Interviewer: The target is a BrnT family toxin from Micromonosporaceae: MGNRFSFTDEALGNLEVYAVSPTEVWQALRATHRVIRHLGDDAMVVYATTRRGRRLAVLLAEADHSDNDWDILSARELSDSEAKRYDEAVGRWRTRGGG

The starting minibinder is: MSEKIYRVYKSALRALEENLSPEAREFFRNALEYYKEKKDPSGLNLREFILLFADIIDDAPEKLSGEELKERFRKAYERVEELRRRRRRR

Predicted starting complex, target first:
Amino acid sequence: MGNRFSFTDEALGNLEVYAVSPTEVWQALRATHRVIRHLGDDAMVVYATTRRGRRLAVLLAEADHSDNDWDILSARELSDSEAKRYDEAVGRWRTRGGG
Amino acid sequence: MSEKIYRVYKSALRALEENLSPEAREFFRNALEYYKEKKDPSGLNLREFILLFADIIDDAPEKLSGEELKERFRKAYERVEELRRRRRRR
Repeated sequence: MGNRFSFTDEALGNLEVYAVSPTEVWQALRATHRVIRHLGDDAMVVYATTRRGRRLAVLLAEADHSDNDWDILSARELSDSEAKRYDEAVGRWRTRGGG
Repeated sequence: MSEKIYRVYKSALRALEENLSPEAREFFRNALEYYKEKKDPSGLNLREFILLFADIIDDAPEKLSGEELKERFRKAYERVEELRRRRRRR
């Protein structure tokens, strides 16, 4: 997929609060098994796992600039309940595809 | 500046309004006005709100109650405040 992503300055500050590195966000956005939640026409949340197994939610909005397709507005680790729902969704995909 | 995050919040709420009870819709609108009125300089509370909102509002057949939403809001707010306190204690 040819989508280009860029951090806003505010997003970088939010990542520090949540103790998430930009590298982990890039890993999540490039992950094979991503769950996408669309929030209208111009925003979405991507749920994915980093290489070390951290489960992240990444908030994206359509970019205001032509240099990228999406602005990264925030990212944080999933809560226990979010992770459970995410793991179940990914498991259904693998089971369905495998079965 | 938090102008973009306010637009994203409104867009998300509009996209999900039909899945919300009238009580939940009013709660989300009041929350937006509260954070606009109280100023949320980092937009951190609204970002956490949108992420929580996306997690708890989906294709599920049951609608969220106002009490469940208030409790999730309270927990999210407390988590953000705890993270801010830890950052200050570095």

Designer: All structures and binding outcomes here are predictions, with no measurements behind them.

Interviewer: Binder R47 forms a salt bridge with target E10, touches target L59 and S74, and hydrogen-bonds to the target's L73 backbone. Would R47F be an upgrade for binding?

Designer: Yes, a predicted upgrade, and it carries forward. The phenylalanine lies against target Y18, L59, S74, A75 and R76. An aromatic ring probably gains more by covering this patch than arginine does from its polar bonds.

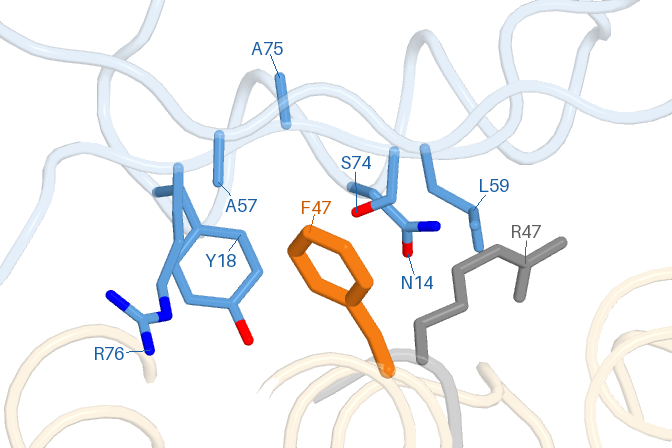
R47F, with the old side chain gray, the new one orange, and target residues including Y18, L59 and R76 blue. In every panel, a dashed line is a polar contact in that particular model; some don't hold up in repeat predictions, and the text doesn't count them.

Interviewer: Binder L44 rests on target N14, V17 and Y18, and binder I50 on target L59. Does L44M+I50F change the binder's hold?

Designer: Yes, it is predicted to hold far less well than the best design so far. M44 keeps the same partners, while F50 also reaches target L39. The ring may crowd the interface, but neither mutation is isolated.

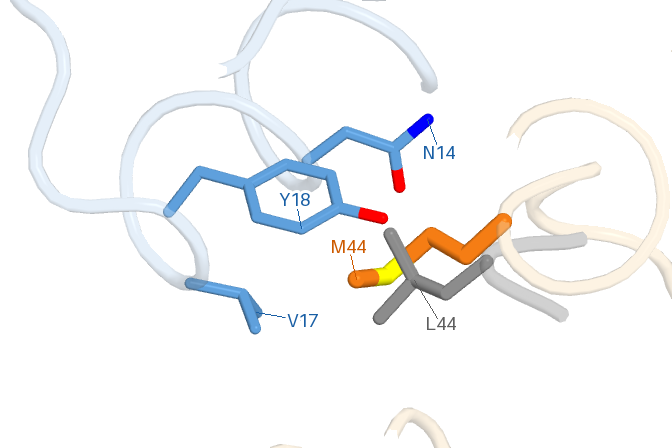
L44M beside target N14, V17 and Y18.

Interviewer: Binder A15 grazes target G40, and binder L83 meets target V17 and Y18. Does A15V+L83A leave affinity unchanged?

Designer: No, predicted affinity actually increases, so both mutations stay. Their partners are unchanged, but binder R79 now leans on target R76, and binder R90 bonds to the target's E16 backbone. A smaller residue 83 may let helix 4 settle closer, though either mutation could be responsible.

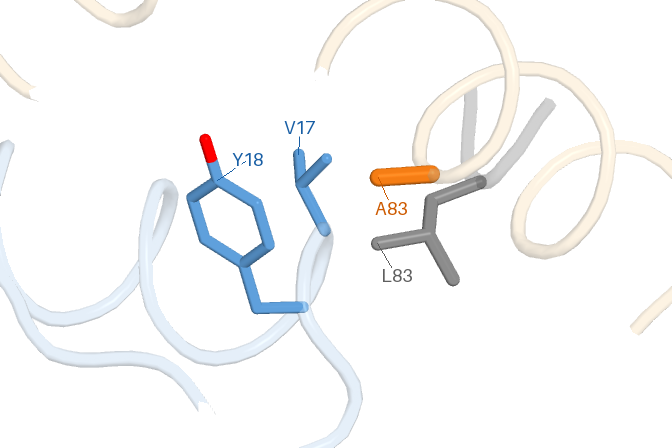
L83A beside target V17 and Y18.

Interviewer: Binder V80, in helix 4, only brushes target Y18. Suppose someone swaps in V80A. Is that an upgrade?

Designer: No, a predicted downgrade. Alanine has no lasting target contact, and binder A83 loses target V17. Valine may help position this stretch of helix.

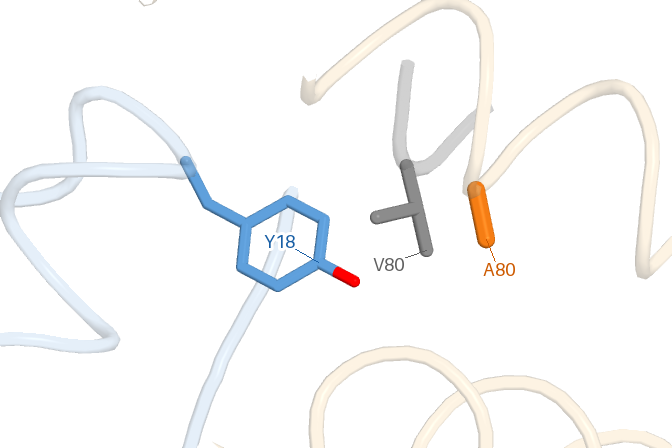
V80A near target Y18.

Interviewer: In helix 1, binder I5 sits against target L73. With I5V, does the binder hold on any differently?

Designer: Yes, its modelled hold weakens. Valine still reaches target L73, but with one carbon fewer it probably buries less hydrophobic surface.

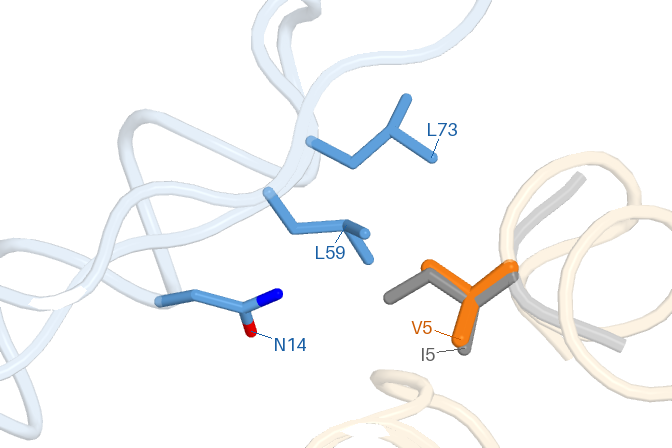
I5V with target N14, L59 and L73.

Interviewer: Binder L44 and F47 both touch target Y18 and the surface around it. Does L44P+F47R leave affinity intact?

Designer: No, predicted affinity drops sharply. Arginine recovers its bonds to target E10 and L73, but proline makes no stable target contact. Removing two hydrophobic anchors probably explains it, and proline might also disturb helix 3.

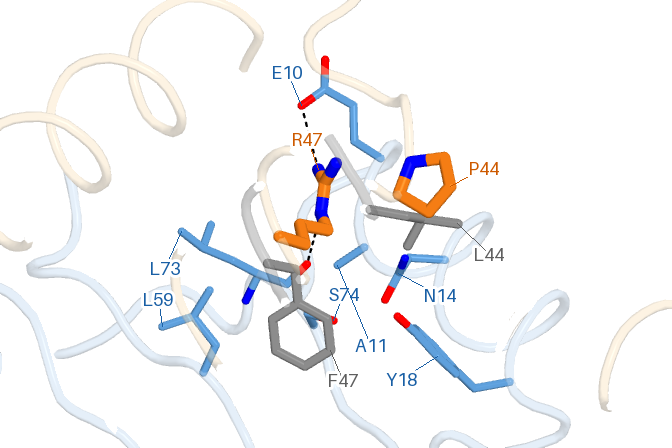
L44P+F47R with target residues including E10, N14, Y18 and L73.

Interviewer: Back at binder I5, against target L73, would I5L be an upgrade?

Designer: Yes, a predicted upgrade, and it joins R47F, A15V and L83A in the best design so far. The partner is still target L73, so the contacts don't explain the gain. Leucine branches farther from the backbone than isoleucine or valine, which may suit both the helix and this surface.

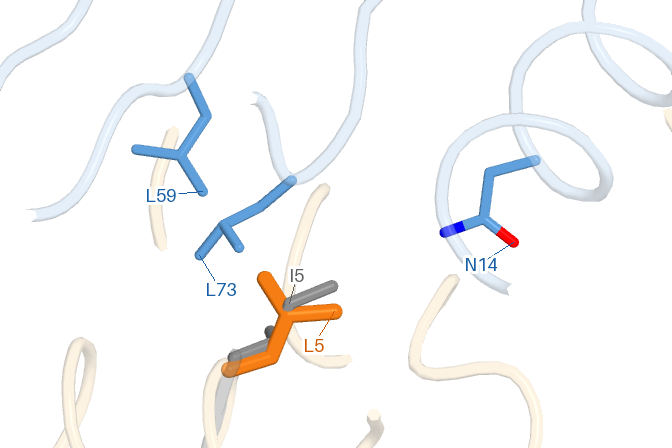
I5L with target N14, L59 and L73.

Interviewer: Binder N45, in helix 3, has no regular partner on the target. Does N45L alter the hold?

Designer: Yes, the binder is predicted to lose some hold. Leucine finds no partner either, leaving no clear explanation at the interface.

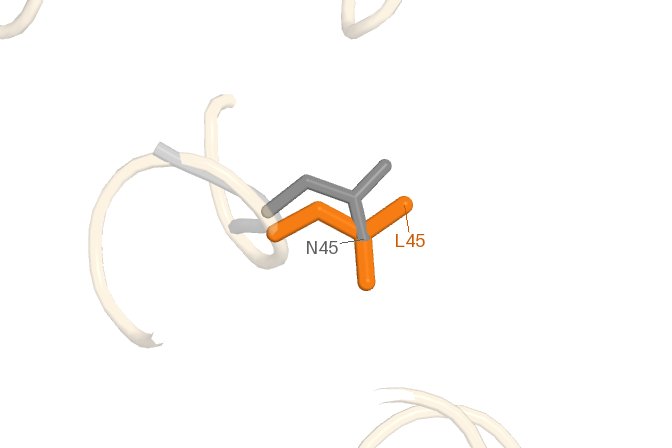
N45L, with no target residue close enough to draw.

Interviewer: Binder R79 lies against target R76, although both are positive. Does affinity survive R79A intact?

Designer: No, computed affinity falls steeply. Alanine loses that contact, and binder R90 loses its bond to target E16. The long side chain's packing may outweigh the repulsion, perhaps because binder E48 offsets the charge on target R76.

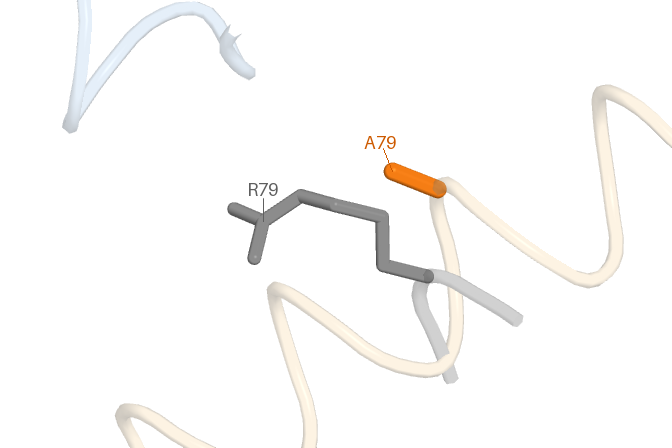
R79A, with the old binder laid onto the new pose and no target residue close enough to draw.

Interviewer: Binder L44 spans target N14, V17 and Y18. Would L44A be an improvement?

Designer: No, a large predicted downgrade. Of those partners, alanine keeps only Y18. This patch appears to need a larger hydrophobic side chain to cover it.

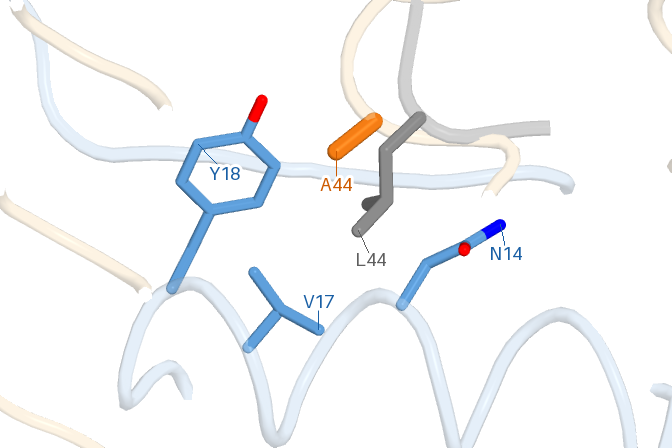
L44A beside target N14, V17 and Y18.

Interviewer: Binder A54 lightly touches target R37, L39, V45 and Y47. Does the A54K variant hold on differently?

Designer: Yes, its predicted hold is much weaker. Lysine meets target L39 and hydrogen-bonds to the target's H38 backbone. That probably cannot repay putting a long, positive side chain in a tight, largely hydrophobic spot near target R37.

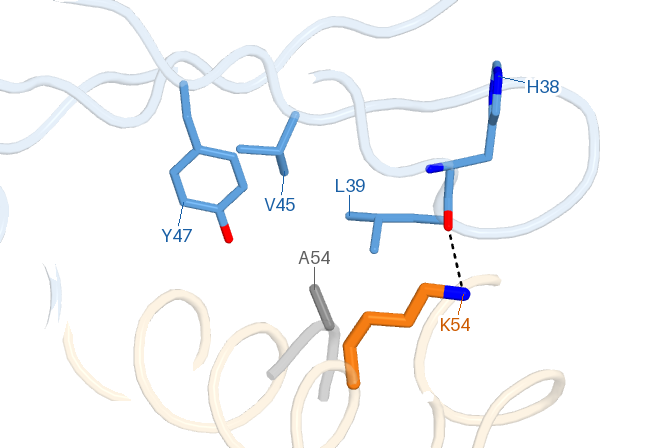
A54K among target H38, L39, V45 and Y47.

Interviewer: Binder K4 forms salt bridges with target D64 and D71, bonds to the target's E62 backbone and touches its L73. Does K4Y preserve affinity?

Designer: No, predicted affinity drops a long way. Tyrosine contacts target T8, A61, D71 and L73, with a hydrogen bond to D71, but the salt bridges are gone. This acidic corner seems to want a positive charge more than extra packing.

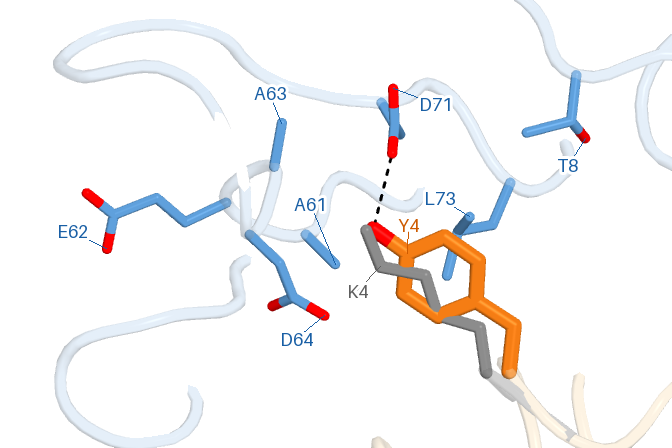
K4Y with target residues including E62, D64, D71 and L73.

Interviewer: Binder F28, in helix 2, has no persistent target contact, while binder L44 covers target N14, V17 and Y18. Is F28L+L44A an upgrade?

Designer: No, a major predicted downgrade. L28 gains no target partner, and A44 only skims target Y18. Since L44A alone is very damaging, the effect of F28L is unclear.

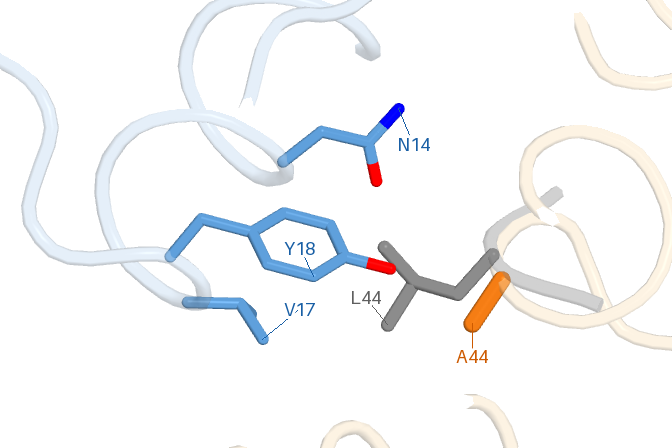
L44A with target N14, V17 and Y18.

Interviewer: Binder D58 makes a salt bridge with target R37. If we swap in D58A, does the hold change?

Designer: Yes, the modelled hold weakens greatly. Alanine still touches target R37 but cannot pair with its charge, suggesting that the salt bridge secures this end of helix 3.

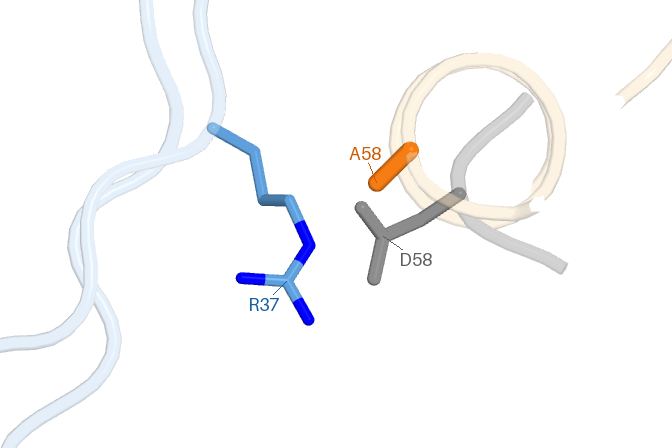
D58A beside target R37.

Interviewer: Binder P61 sits in a loop without engaging the target. Does P61G leave affinity intact?

Designer: No, expected affinity falls sharply. The contacts are unchanged and offer no explanation. Replacing rigid proline with flexible glycine may loosen the loop after helix 3.

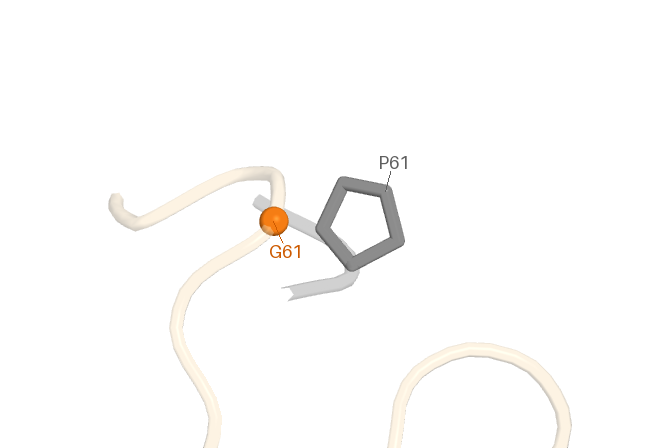
P61G, with no target residue near enough to show.

Interviewer: Binder E48 hydrogen-bonds to target Y18 and lies against target R76 in a salt bridge. Would E48L be an upgrade?

Designer: No, a severe predicted downgrade. This variant cannot be placed reliably on the target, so its contacts are unknown. Leucine can make neither polar bond, which is the likely cause.

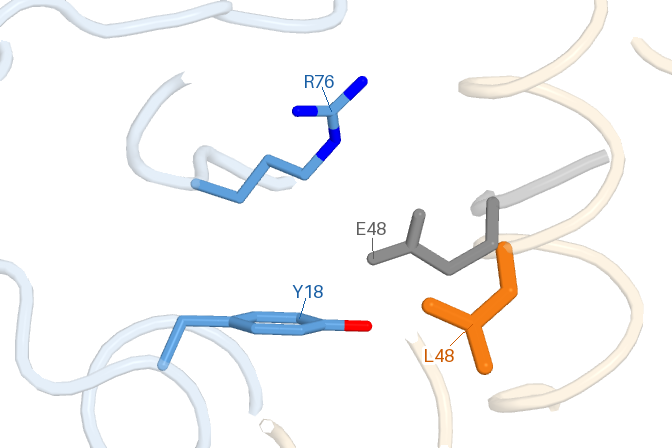
E48L with target Y18 and R76.

Interviewer: Binder loop residue G43 has no consistent target contact, while binder R87 pairs with target E16 and touches target V17. Does G43P+R87A hold on any differently?

Designer: Yes, it is predicted to lose hold. Proline reaches target E10 and alanine keeps target V17, but the salt bridge disappears, as does binder S42's backbone bond to target N14. Either mutation could account for the decline.

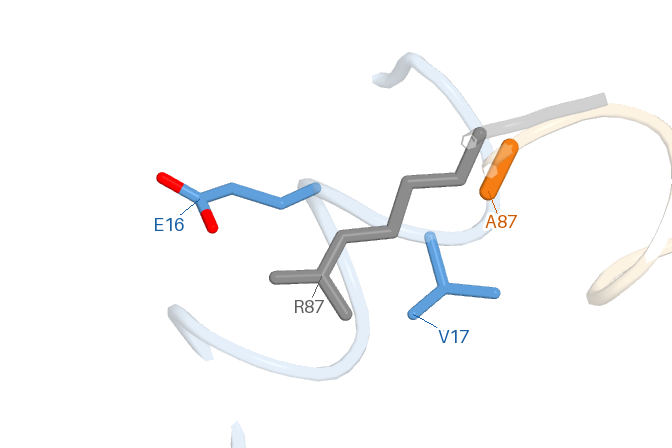
R87A beside target E16 and V17.

Interviewer: E48D keeps the charge where the binder meets target Y18 and R76. Does it keep the affinity too?

Designer: No, predicted affinity drops heavily. Aspartate retains the salt bridge to target R76 but loses the hydrogen bond to target Y18. Glutamate's extra length seems necessary to serve both partners.

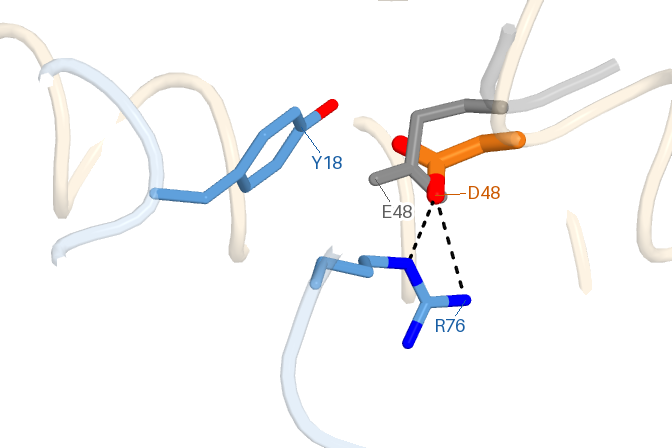
E48D with target Y18 and R76.

Interviewer: Binder I57 lacks a steady target partner, whereas binder L44 has target N14, V17 and Y18. Would L44A+I57L be an upgrade?

Designer: No, a large predicted downgrade. A44 retains only target Y18, and L57 just grazes target H38 and L39. Losing the leucine at 44 is probably enough to explain it.

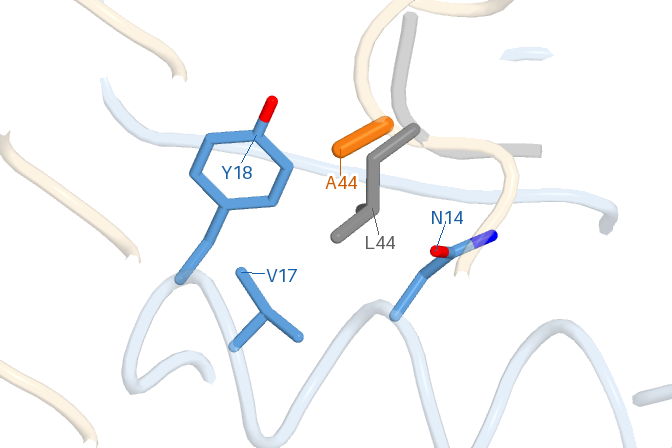
L44A near target N14, V17 and Y18.

Interviewer: Which design comes out best overall?

Designer: The one carrying I5L+A15V+R47F+L83A, which has a confidently modelled interface and is predicted to bind far better than the start: MSEKLYRVYKSALRVLEENLSPEAREFFRNALEYYKEKKDPSGLNLFEFILLFADIIDDAPEKLSGEELKERFRKAYERVEEARRRRRRR

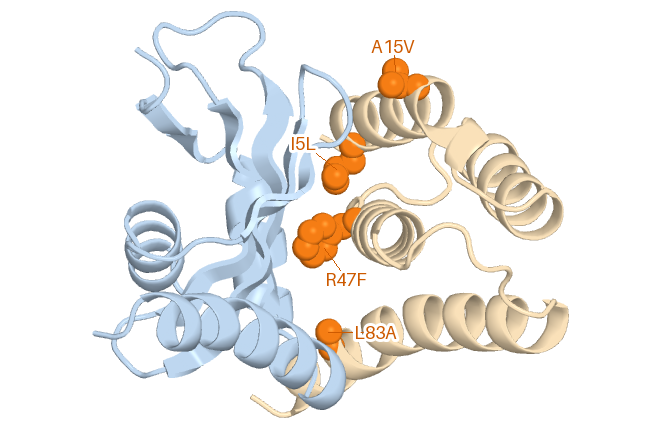
The final complex, with the target pale blue, the binder pale orange and side chains that differ from the start as orange spheres.

Interviewer: So what does this target want from a binder?

Designer: The predictions favor a hydrophobic face on binder helix 3, with leucine at 44 over target V17 and Y18, phenylalanine at 47 against target Y18 and L59, and a small alanine at 54. Binder I50 and L51 complete that face, though neither is varied alone.

Around it they favor matched charges: binder K4 with target D64 and D71, binder D58 with target R37, and binder E48 reaching both target R76 and Y18. On the binder's flanking helices, they prefer leucine at 5, arginine at 79 and valine at 80, with V15 and A83 supported only as a pair.

They argue against shortening binder L44 or E48, putting lysine at 54, or giving up those salt bridges. They also warn against treating binder N45 and P61 as free to change just because they lack target contacts.